Side-chain requirements of a nanobody designed against a Campylobacter DUF6984 protein

The target is a DUF6984 family protein from Campylobacter, possibly a single domain of it.

Target sequence: MRKIRPITTDELRLLNQILKNVYQLRKDRFFYVYEVVTLNDGGMGSFCFYYNNGVDPGKLEDKVYAIGEIEFFDIDNVGCLATLYAYNDNRVAELDIWKYDFSQLKQIPKYF

The binder is a 112-residue nanobody with this starting sequence: EVQLVESGGGLVQAGGSLRLSCVASGIIVSIAALAWYRQPPGNERDWVATIYGDIIGYADSVKGRFTVSRDNAKNTLYLQMNSLEPEDTATYYCWDRANHIWGQGTLVTVSS

The predicted pose of the binder on its target:
Amino acid sequence: MRKIRPITTDELRLLNQILKNVYQLRKDRFFYVYEVVTLNDGGMGSFCFYYNNGVDPGKLEDKVYAIGEIEFFDIDNVGCLATLYAYNDNRVAELDIWKYDFSQLKQIPKYF
Amino acid sequence: EVQLVESGGGLVQAGGSLRLSCVASGIIVSIAALAWYRQPPGNERDWVATIYGDIIGYADSVKGRFTVSRDNAKNTLYLQMNSLEPEDTATYYCWDRANHIWGQGTLVTVSS
């Protein structure tokens, strides 16, 4: 069974920084919830949003689209790419983090 | 539009080898960020390997046994799996990061 947890303050800061950049380019609004599930990505920090509708998040049949990205550095100076995906009804679906050396993410930055 | 089709799965004895293929359309394999994931029976989908240009990374559990490669002329991603163990039994998926598209998967069963 997947472990549903609250989004952390660091994760929320990252999400909102991506959305800030998205809103500089788009007029439509995106919606999200504060419950998330960590993805098994080798510890790189990816997570998806749980909308409490009885459906497992991140299922294959759900079509999602990249809406924005941001690059940042981990505290070990390794670069990371965070990509935000949403459903076509503008609910935010997943925040995927790729750390370029594939090591575990140590810390989401306090400042962007 | 974007499609990924995995093949090459089957039943193999422990210590054996298999090569999986992921044929892509709608994207260019040589420039895409692509990954292999696997889902063991009754478990979550786990990251296996990623390739993006010359950057290649592997999960610790497969390092030294699995190799990712591609054939750009055939627009195909490969996963060479050697020294297979029963714990490698899973459905294997390829994934395109940019479009968040999964293939339908190919089943690998490793018998003891």

The site spans target strands carrying Leu81, Thr83, Tyr85, Glu94, Asp96 and Trp98, together with loops carrying Arg2, Asn40, Leu60, Val64 and Phe102. Both chains are numbered sequentially, without an antibody numbering scheme. Edits always refer to the binder, and each round modifies the running best, initially the starting design. All structures and binding effects here are inferred by computation, and none has been measured.

1. The opening round makes Ile31→Asp + Tyr52→Leu + Arg97→Gln. Ile31 (CDR1) has no steady contact, and Tyr52 (CDR2) rests on target Trp98. Arg97 (CDR3) also touches Trp98, forms a salt bridge with target Asp96, and hydrogen-bonds to target Thr83 and the backbones of Leu81 and Asp96; its own backbone bonds to target Tyr85. The predicted consequence is much weaker binding. No reliable pose emerges, perhaps because the shorter, neutral glutamine cannot reproduce arginine's network.

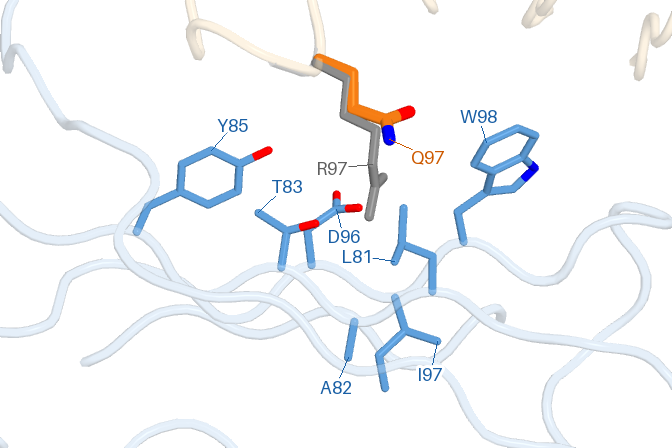
Arg97→Gln overlaid on the earlier pose near target Thr83, Asp96 and Trp98, with the old side chain gray, the new one orange and target residues blue. The close-ups each come from a single predicted structure, whose polar contacts are dashed; the discussion ignores those that don't recur across predictions.

2. Ile28→Ser + Tyr52→Leu + Arg97→His alters a CDR1 residue without steady contacts and the same two interface residues. The variant is predicted to be a far worse binder than the running best. Its placement is uncertain. Histidine, short and mostly uncharged, is probably a poor partner for target Asp96, although the shared leucine could also contribute.

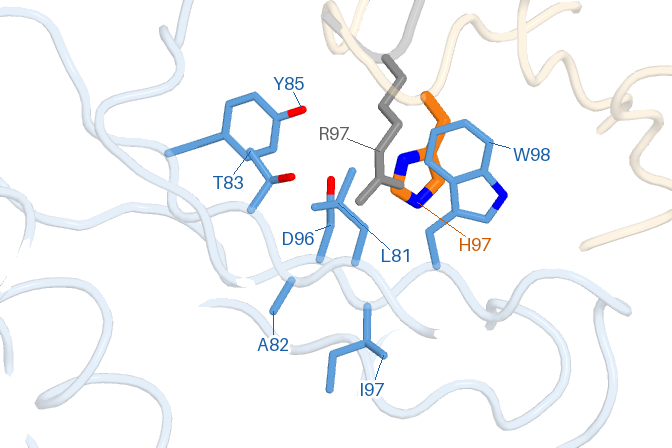
Arg97→His beside target Leu81, Thr83 and Asp96.

3. Ile28→Leu + Arg97→His + His100→Arg revisits positions 28 and 97 and replaces the CDR3 histidine that lies against target Val64, Tyr85 and Glu94, hydrogen-bonding to the last. In this binder, the edits sharply reduce predicted binding. No dependable complex is found, suggesting that a positive charge nearby cannot substitute for one at position 97.

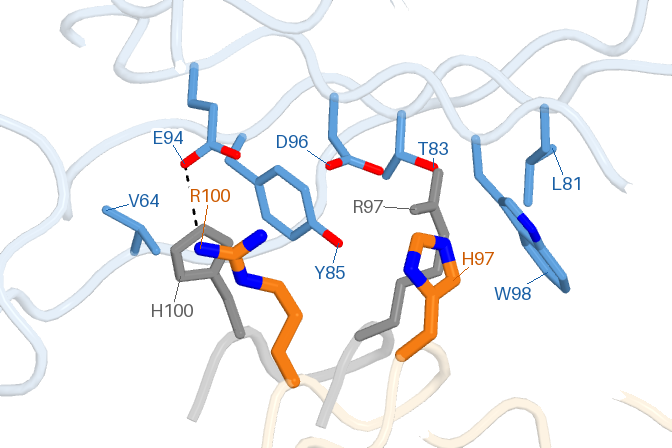
Arg97→His + His100→Arg among target Val64, Tyr85, Glu94 and Asp96.

4. Tyr52→Trp + Ile56→Leu + His100→Leu changes the residue on target Trp98, a CDR2 residue grazing target Phe102, and the partner of target Glu94. Predicted binding worsens greatly. The pose is unresolved even though Arg97 remains. Leucine cannot hydrogen-bond to Glu94 and tryptophan may crowd the interface, but these effects are not separated.

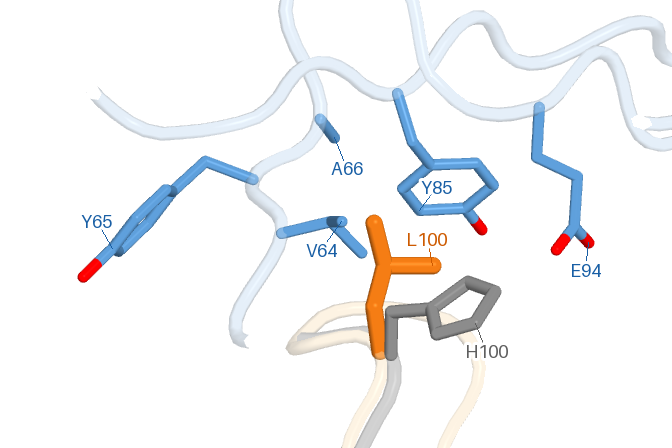
His100→Leu overlaid on the earlier pose near target Val64, Tyr85 and Glu94.

5. Tyr52→Leu + Arg97→Leu + His100→Ser replaces residues touching target Trp98, Asp96 and Glu94, respectively. This variant is expected to bind far less well than the running best. It has no credible pose. Leucine offers the target's acid no polar partner, and serine probably covers too little of target Val64 and Tyr85.

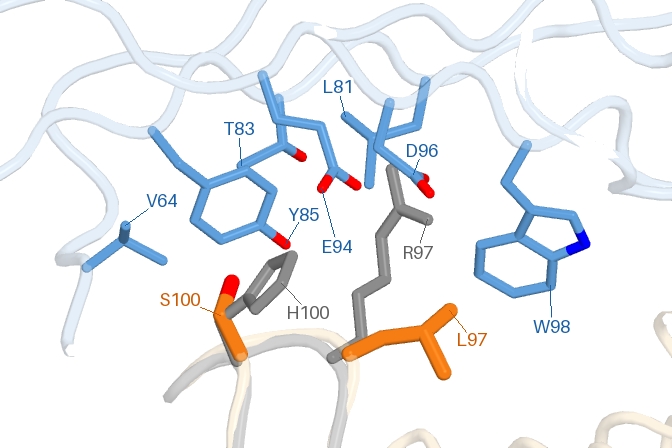
Arg97→Leu + His100→Ser overlaid on the earlier pose near target Tyr85, Glu94 and Asp96.

6. Tyr52→Phe + Ile56→Pro + Ile101→Ala alters the contact with target Trp98, the glancing contact with target Phe102, and a CDR3 residue with no steady partner. Together the edits boost predicted binding, and the variant becomes the running best. Phe52 still meets Trp98, Pro56 remains peripheral and Ala101 makes no lasting contact. Binder Trp47 gains target Gly42, while binder Ile55 loses Phe102. The tyrosine hydroxyl seems dispensable, but the contacts do not explain the gain.

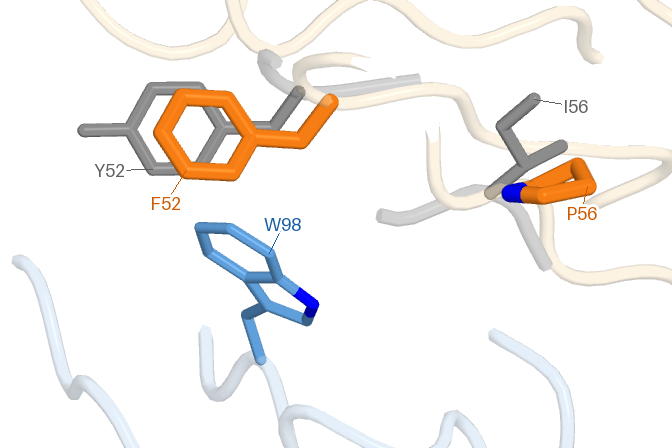
Tyr52→Phe + Ile56→Pro, shown with target Trp98.

7. Phe52→Ser alone removes the ring lying against target Trp98. Computed binding improves, and the edit is carried forward. Serine still touches Trp98, so an aromatic ring appears unnecessary here. Why it does better is not evident from the contacts.

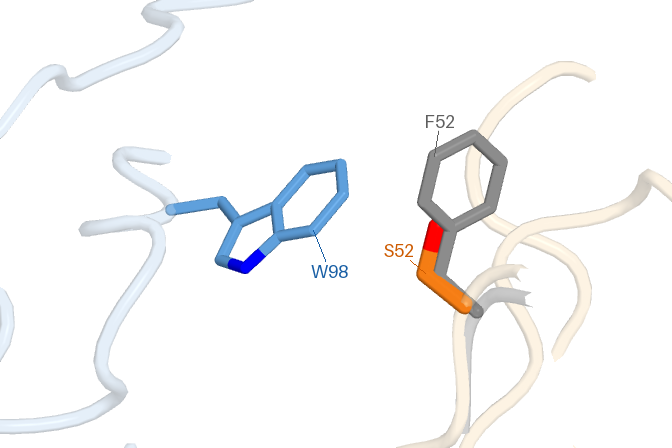
Phe52→Ser beside target Trp98.

8. Gly57→Leu + Ala98→Ser enlarges two small residues, in CDR2 and CDR3, that only brush target Phe102 and Ala66, respectively. The variant is modelled as a much poorer binder than the running best. Its position cannot be established. Glycine may permit a close approach or a backbone shape that a side chain prevents, though serine's share is unknown.

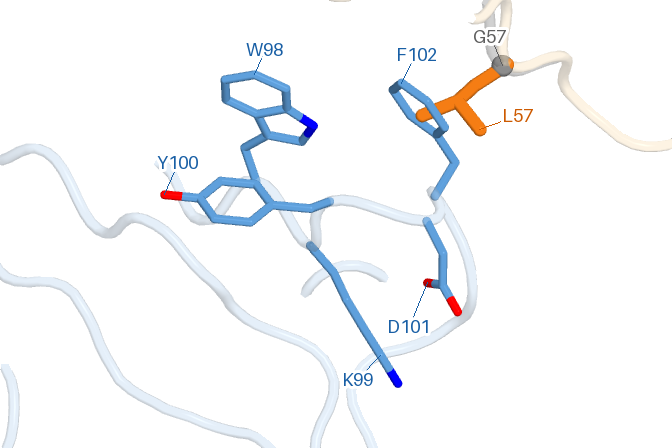
Gly57→Leu overlaid on the earlier pose near target Trp98, Tyr100 and Phe102.

9. Gly57→Ser + Asn99→Ser changes the same glycine and a CDR3 asparagine that skims target Val64. The pair greatly reduces predicted binding. Again no trustworthy pose results, hinting that even a small side chain is unwelcome at position 57, although this edit is not isolated either.

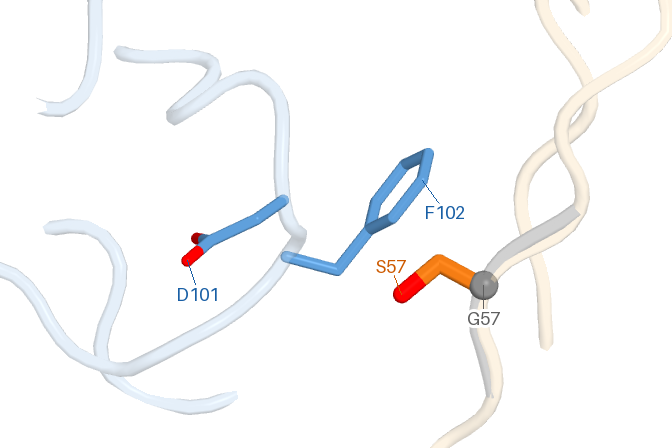
Gly57→Ser overlaid on the earlier pose near target Asp101 and Phe102.

10. Ala33→Ile + Pro56→Met changes a CDR1 residue touching target Trp98 and the proline at the fringe of target Phe102. Predicted binding improves, giving a new running best. Ile33 lies on Trp98, while Met56 stays marginal. Binder Ile55 regains Phe102, Arg97 trades its packing on Trp98 for target Leu81, and Trp47 loses target Gly42. A larger nonpolar group plausibly covers the Trp98 ring better, though methionine may contribute.

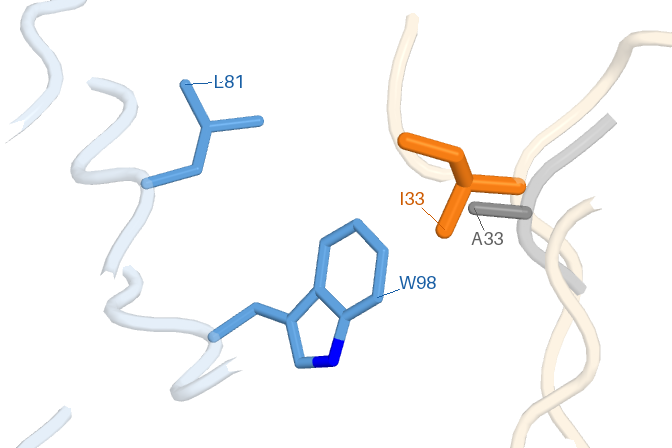
Ala33→Ile with target Leu81 and Trp98.

11. Trp95→Leu shrinks a CDR3 residue that only lightly touches target Tyr85 and Asp96. The variant is predicted to bind far more weakly than the running best. Leu95 has no steady contact. Arg97 returns to target Trp98, losing its packing on target Leu81 and Asp96 and its hydrogen bond to the Asp96 backbone, while binder Asp46 gains packing on target Asn40. The tryptophan probably matters by holding the arginine in place.

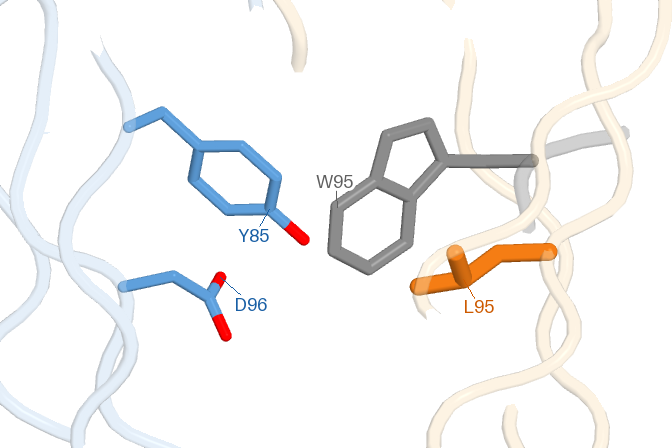
Trp95→Leu near target Tyr85 and Asp96.

12. Ile33→Tyr + Ser52→Ile + Asn99→Gln changes two residues on target Trp98 and one grazing target Lys63 and Val64. The combination raises predicted binding and is retained. Tyr33 reaches both Trp98 and target Phe102, Ile52 rests on Trp98, and the Gln99 backbone hydrogen-bonds to Lys63. Arg97 adds a salt bridge with target Glu69 but loses packing on target Asp96, and binder Trp47 leaves target Met44. Wider aromatic coverage and added polar pairing could both help; no single edit can be credited.

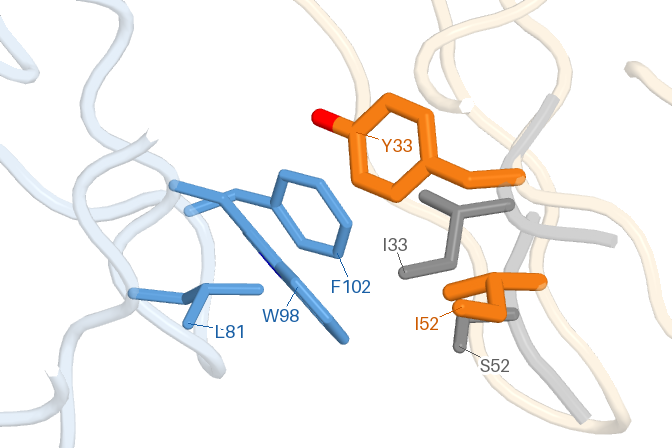
Ile33→Tyr + Ser52→Ile with target Leu81, Trp98 and Phe102.

13. Tyr33→Ile + Arg97→His + His100→Tyr replaces the ring spanning target Trp98 and Phe102, the arginine bridging target Glu69 and Asp96, and the partner of target Glu94. Computed binding falls steeply. Ile33 touches only Trp98. His97 keeps hydrogen bonds to target Thr83 and Tyr85 but loses the salt bridges and the bonds to the target backbone, and Gln99 releases target Lys63. Tyr100 preserves histidine's contacts and adds target Gly58, apparently too little to compensate.

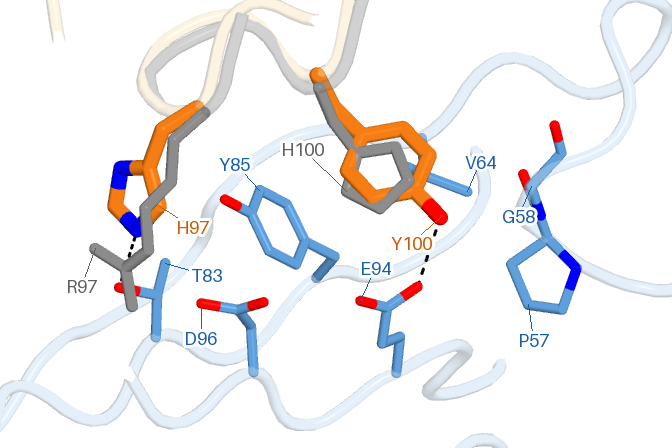
Arg97→His + His100→Tyr among target Gly58, Thr83, Tyr85, Glu94 and Asp96.

14. Arg97→His + His100→Arg exchanges the residues facing target Asp96 and Glu94. The variant is expected to be a far worse binder than the running best. No convincing pose is obtained. Since composition is unchanged, the placement of these side chains seems to matter more than net charge.

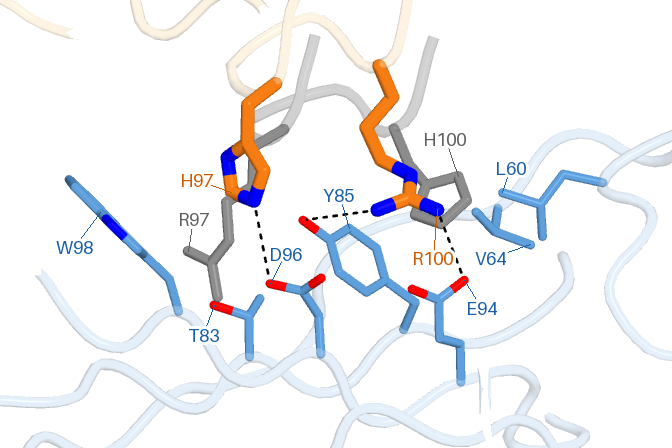
Arg97→His + His100→Arg near target Thr83, Tyr85, Glu94 and Asp96.

15. Tyr33→His + Thr50→Ser + Gly57→Thr alters three residues around target Phe102: Tyr33 and Thr50 (CDR2) press against it, and Gly57 skirts it. The edits strongly reduce predicted binding. All three new residues touch Phe102, as does Ile52, and His33 keeps target Trp98. However, binder Trp47 loses Phe102, and Arg97 shifts onto Trp98, giving up target Glu69 and the Asp96 backbone. Repacking here, perhaps forced by the side chain at 57, appears to disturb the arginine.

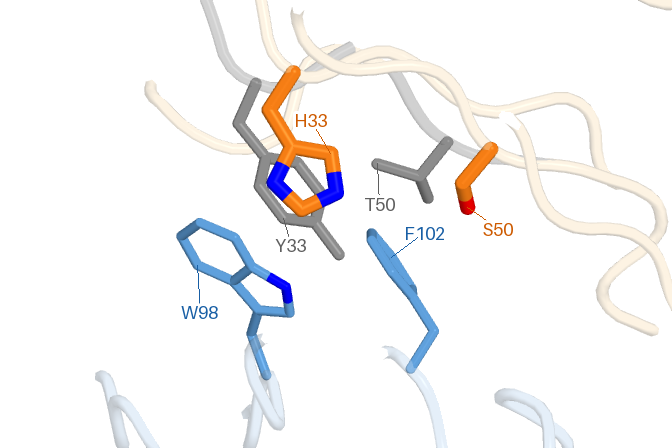
Tyr33→His + Thr50→Ser with target Trp98 and Phe102.

16. Ile55→Met + Arg97→Ser + Gln99→Asp changes a CDR2 contact with target Phe102, the arginine network, and the residue bonded to target Lys63. Predicted binding worsens markedly. No pose is well supported. Removing a positive charge and adding a negative one probably suits this acidic patch poorly.

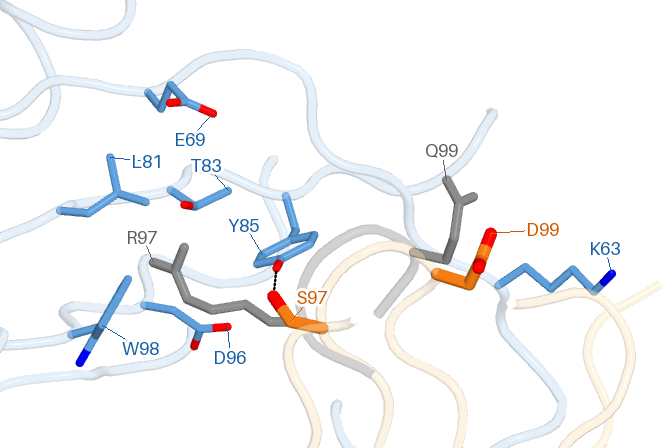
Arg97→Ser + Gln99→Asp near target Lys63, Glu69 and Asp96.

17. Thr50→Trp + Ile52→Gly + Ile55→Ala replaces CDR2 residues lying on target Phe102 (50 and 55) and Trp98 (52). The variant is computed to bind much less well than the running best. Its pose is indeterminate. Tryptophan may overfill position 50 while the truncations remove packing, although serine's earlier performance shows that position 52 need not be large.

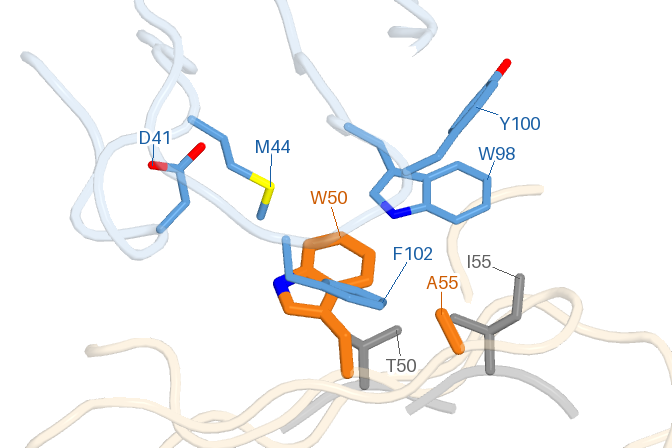
Thr50→Trp + Ile55→Ala near target Trp98, Tyr100 and Phe102.

18. Tyr33→Leu + Ile55→Trp + His100→Asp changes two residues covering target Phe102 and the histidine bonded to target Glu94. The set greatly lowers predicted binding. No reliable arrangement is found. Aspartate could be repelled by Glu94, and tryptophan may be too bulky beside Phe102.

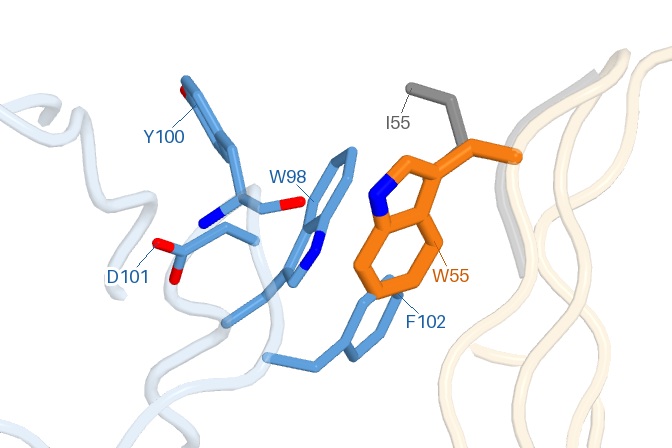
Ile55→Trp overlaid on the earlier pose near target Trp98, Tyr100 and Phe102.

19. Arg97→Pro alone replaces the residue engaging target Glu69, Leu81, Thr83, Tyr85 and Asp96. Predicted binding drops drastically, and no secure pose remains. This isolated edit supports the importance of position 97, though proline both removes the charged group and constrains the backbone, leaving it without an amide hydrogen to donate.

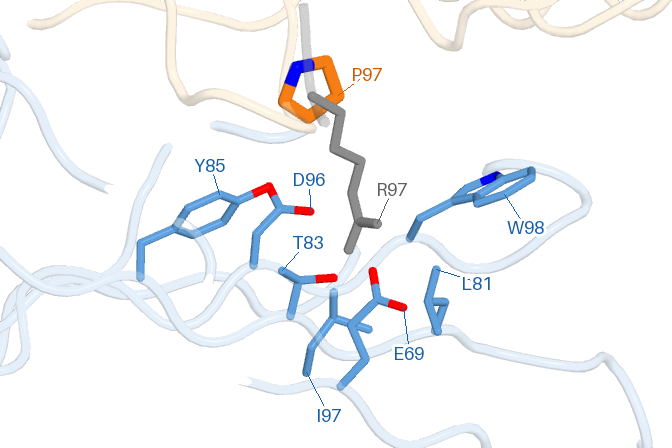
Arg97→Pro overlaid on the earlier pose near target Glu69, Thr83, Tyr85 and Asp96.

The best design overall is that of round 12, which differs from the start by Ala33→Tyr + Tyr52→Ile + Ile56→Met + Asn99→Gln + Ile101→Ala. It is predicted to bind far better than the starting design, with a confidently modelled interface.

Final sequence: EVQLVESGGGLVQAGGSLRLSCVASGIIVSIAYLAWYRQPPGNERDWVATIIGDIMGYADSVKGRFTVSRDNAKNTLYLQMNSLEPEDTATYYCWDRAQHAWGQGTLVTVSS

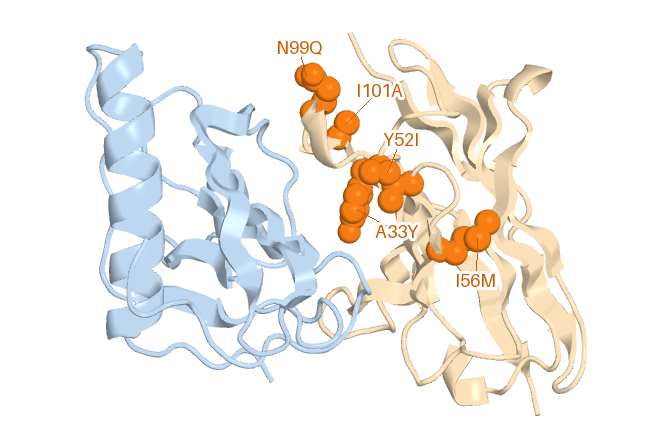
The final complex, with the target pale blue, the binder pale orange and side chains that differ from the start shown as orange spheres.

Above all, the predictions favor arginine at binder position 97, where a long, positive hydrogen-bond donor reaches target Glu69, Asp96, Thr83 and the strand backbone. Every variant lacking it fares far worse, and binder Trp95 appears to support it. They also favor retaining His100, a ring that covers target Val64 and Tyr85 while bonding to Glu94, although it is never edited alone.

Around target Trp98 and Phe102, the preferred arrangement is an aromatic residue at binder position 33, with moderately sized Thr50, Ile52 and Ile55; position 52 also accepts serine. The unedited binder framework completes the interface, with Glu44 on target Arg2, Asp46 and Trp47 on target Asn40, and Trp102 on target Leu60.

The predictions argue against replacing binder Arg97 or shrinking Trp95. More tentatively, because these edits appear only in combinations, they disfavor a side chain at position 57, tryptophan at 50, 52 or 55, and acidic residues at 99 or 100.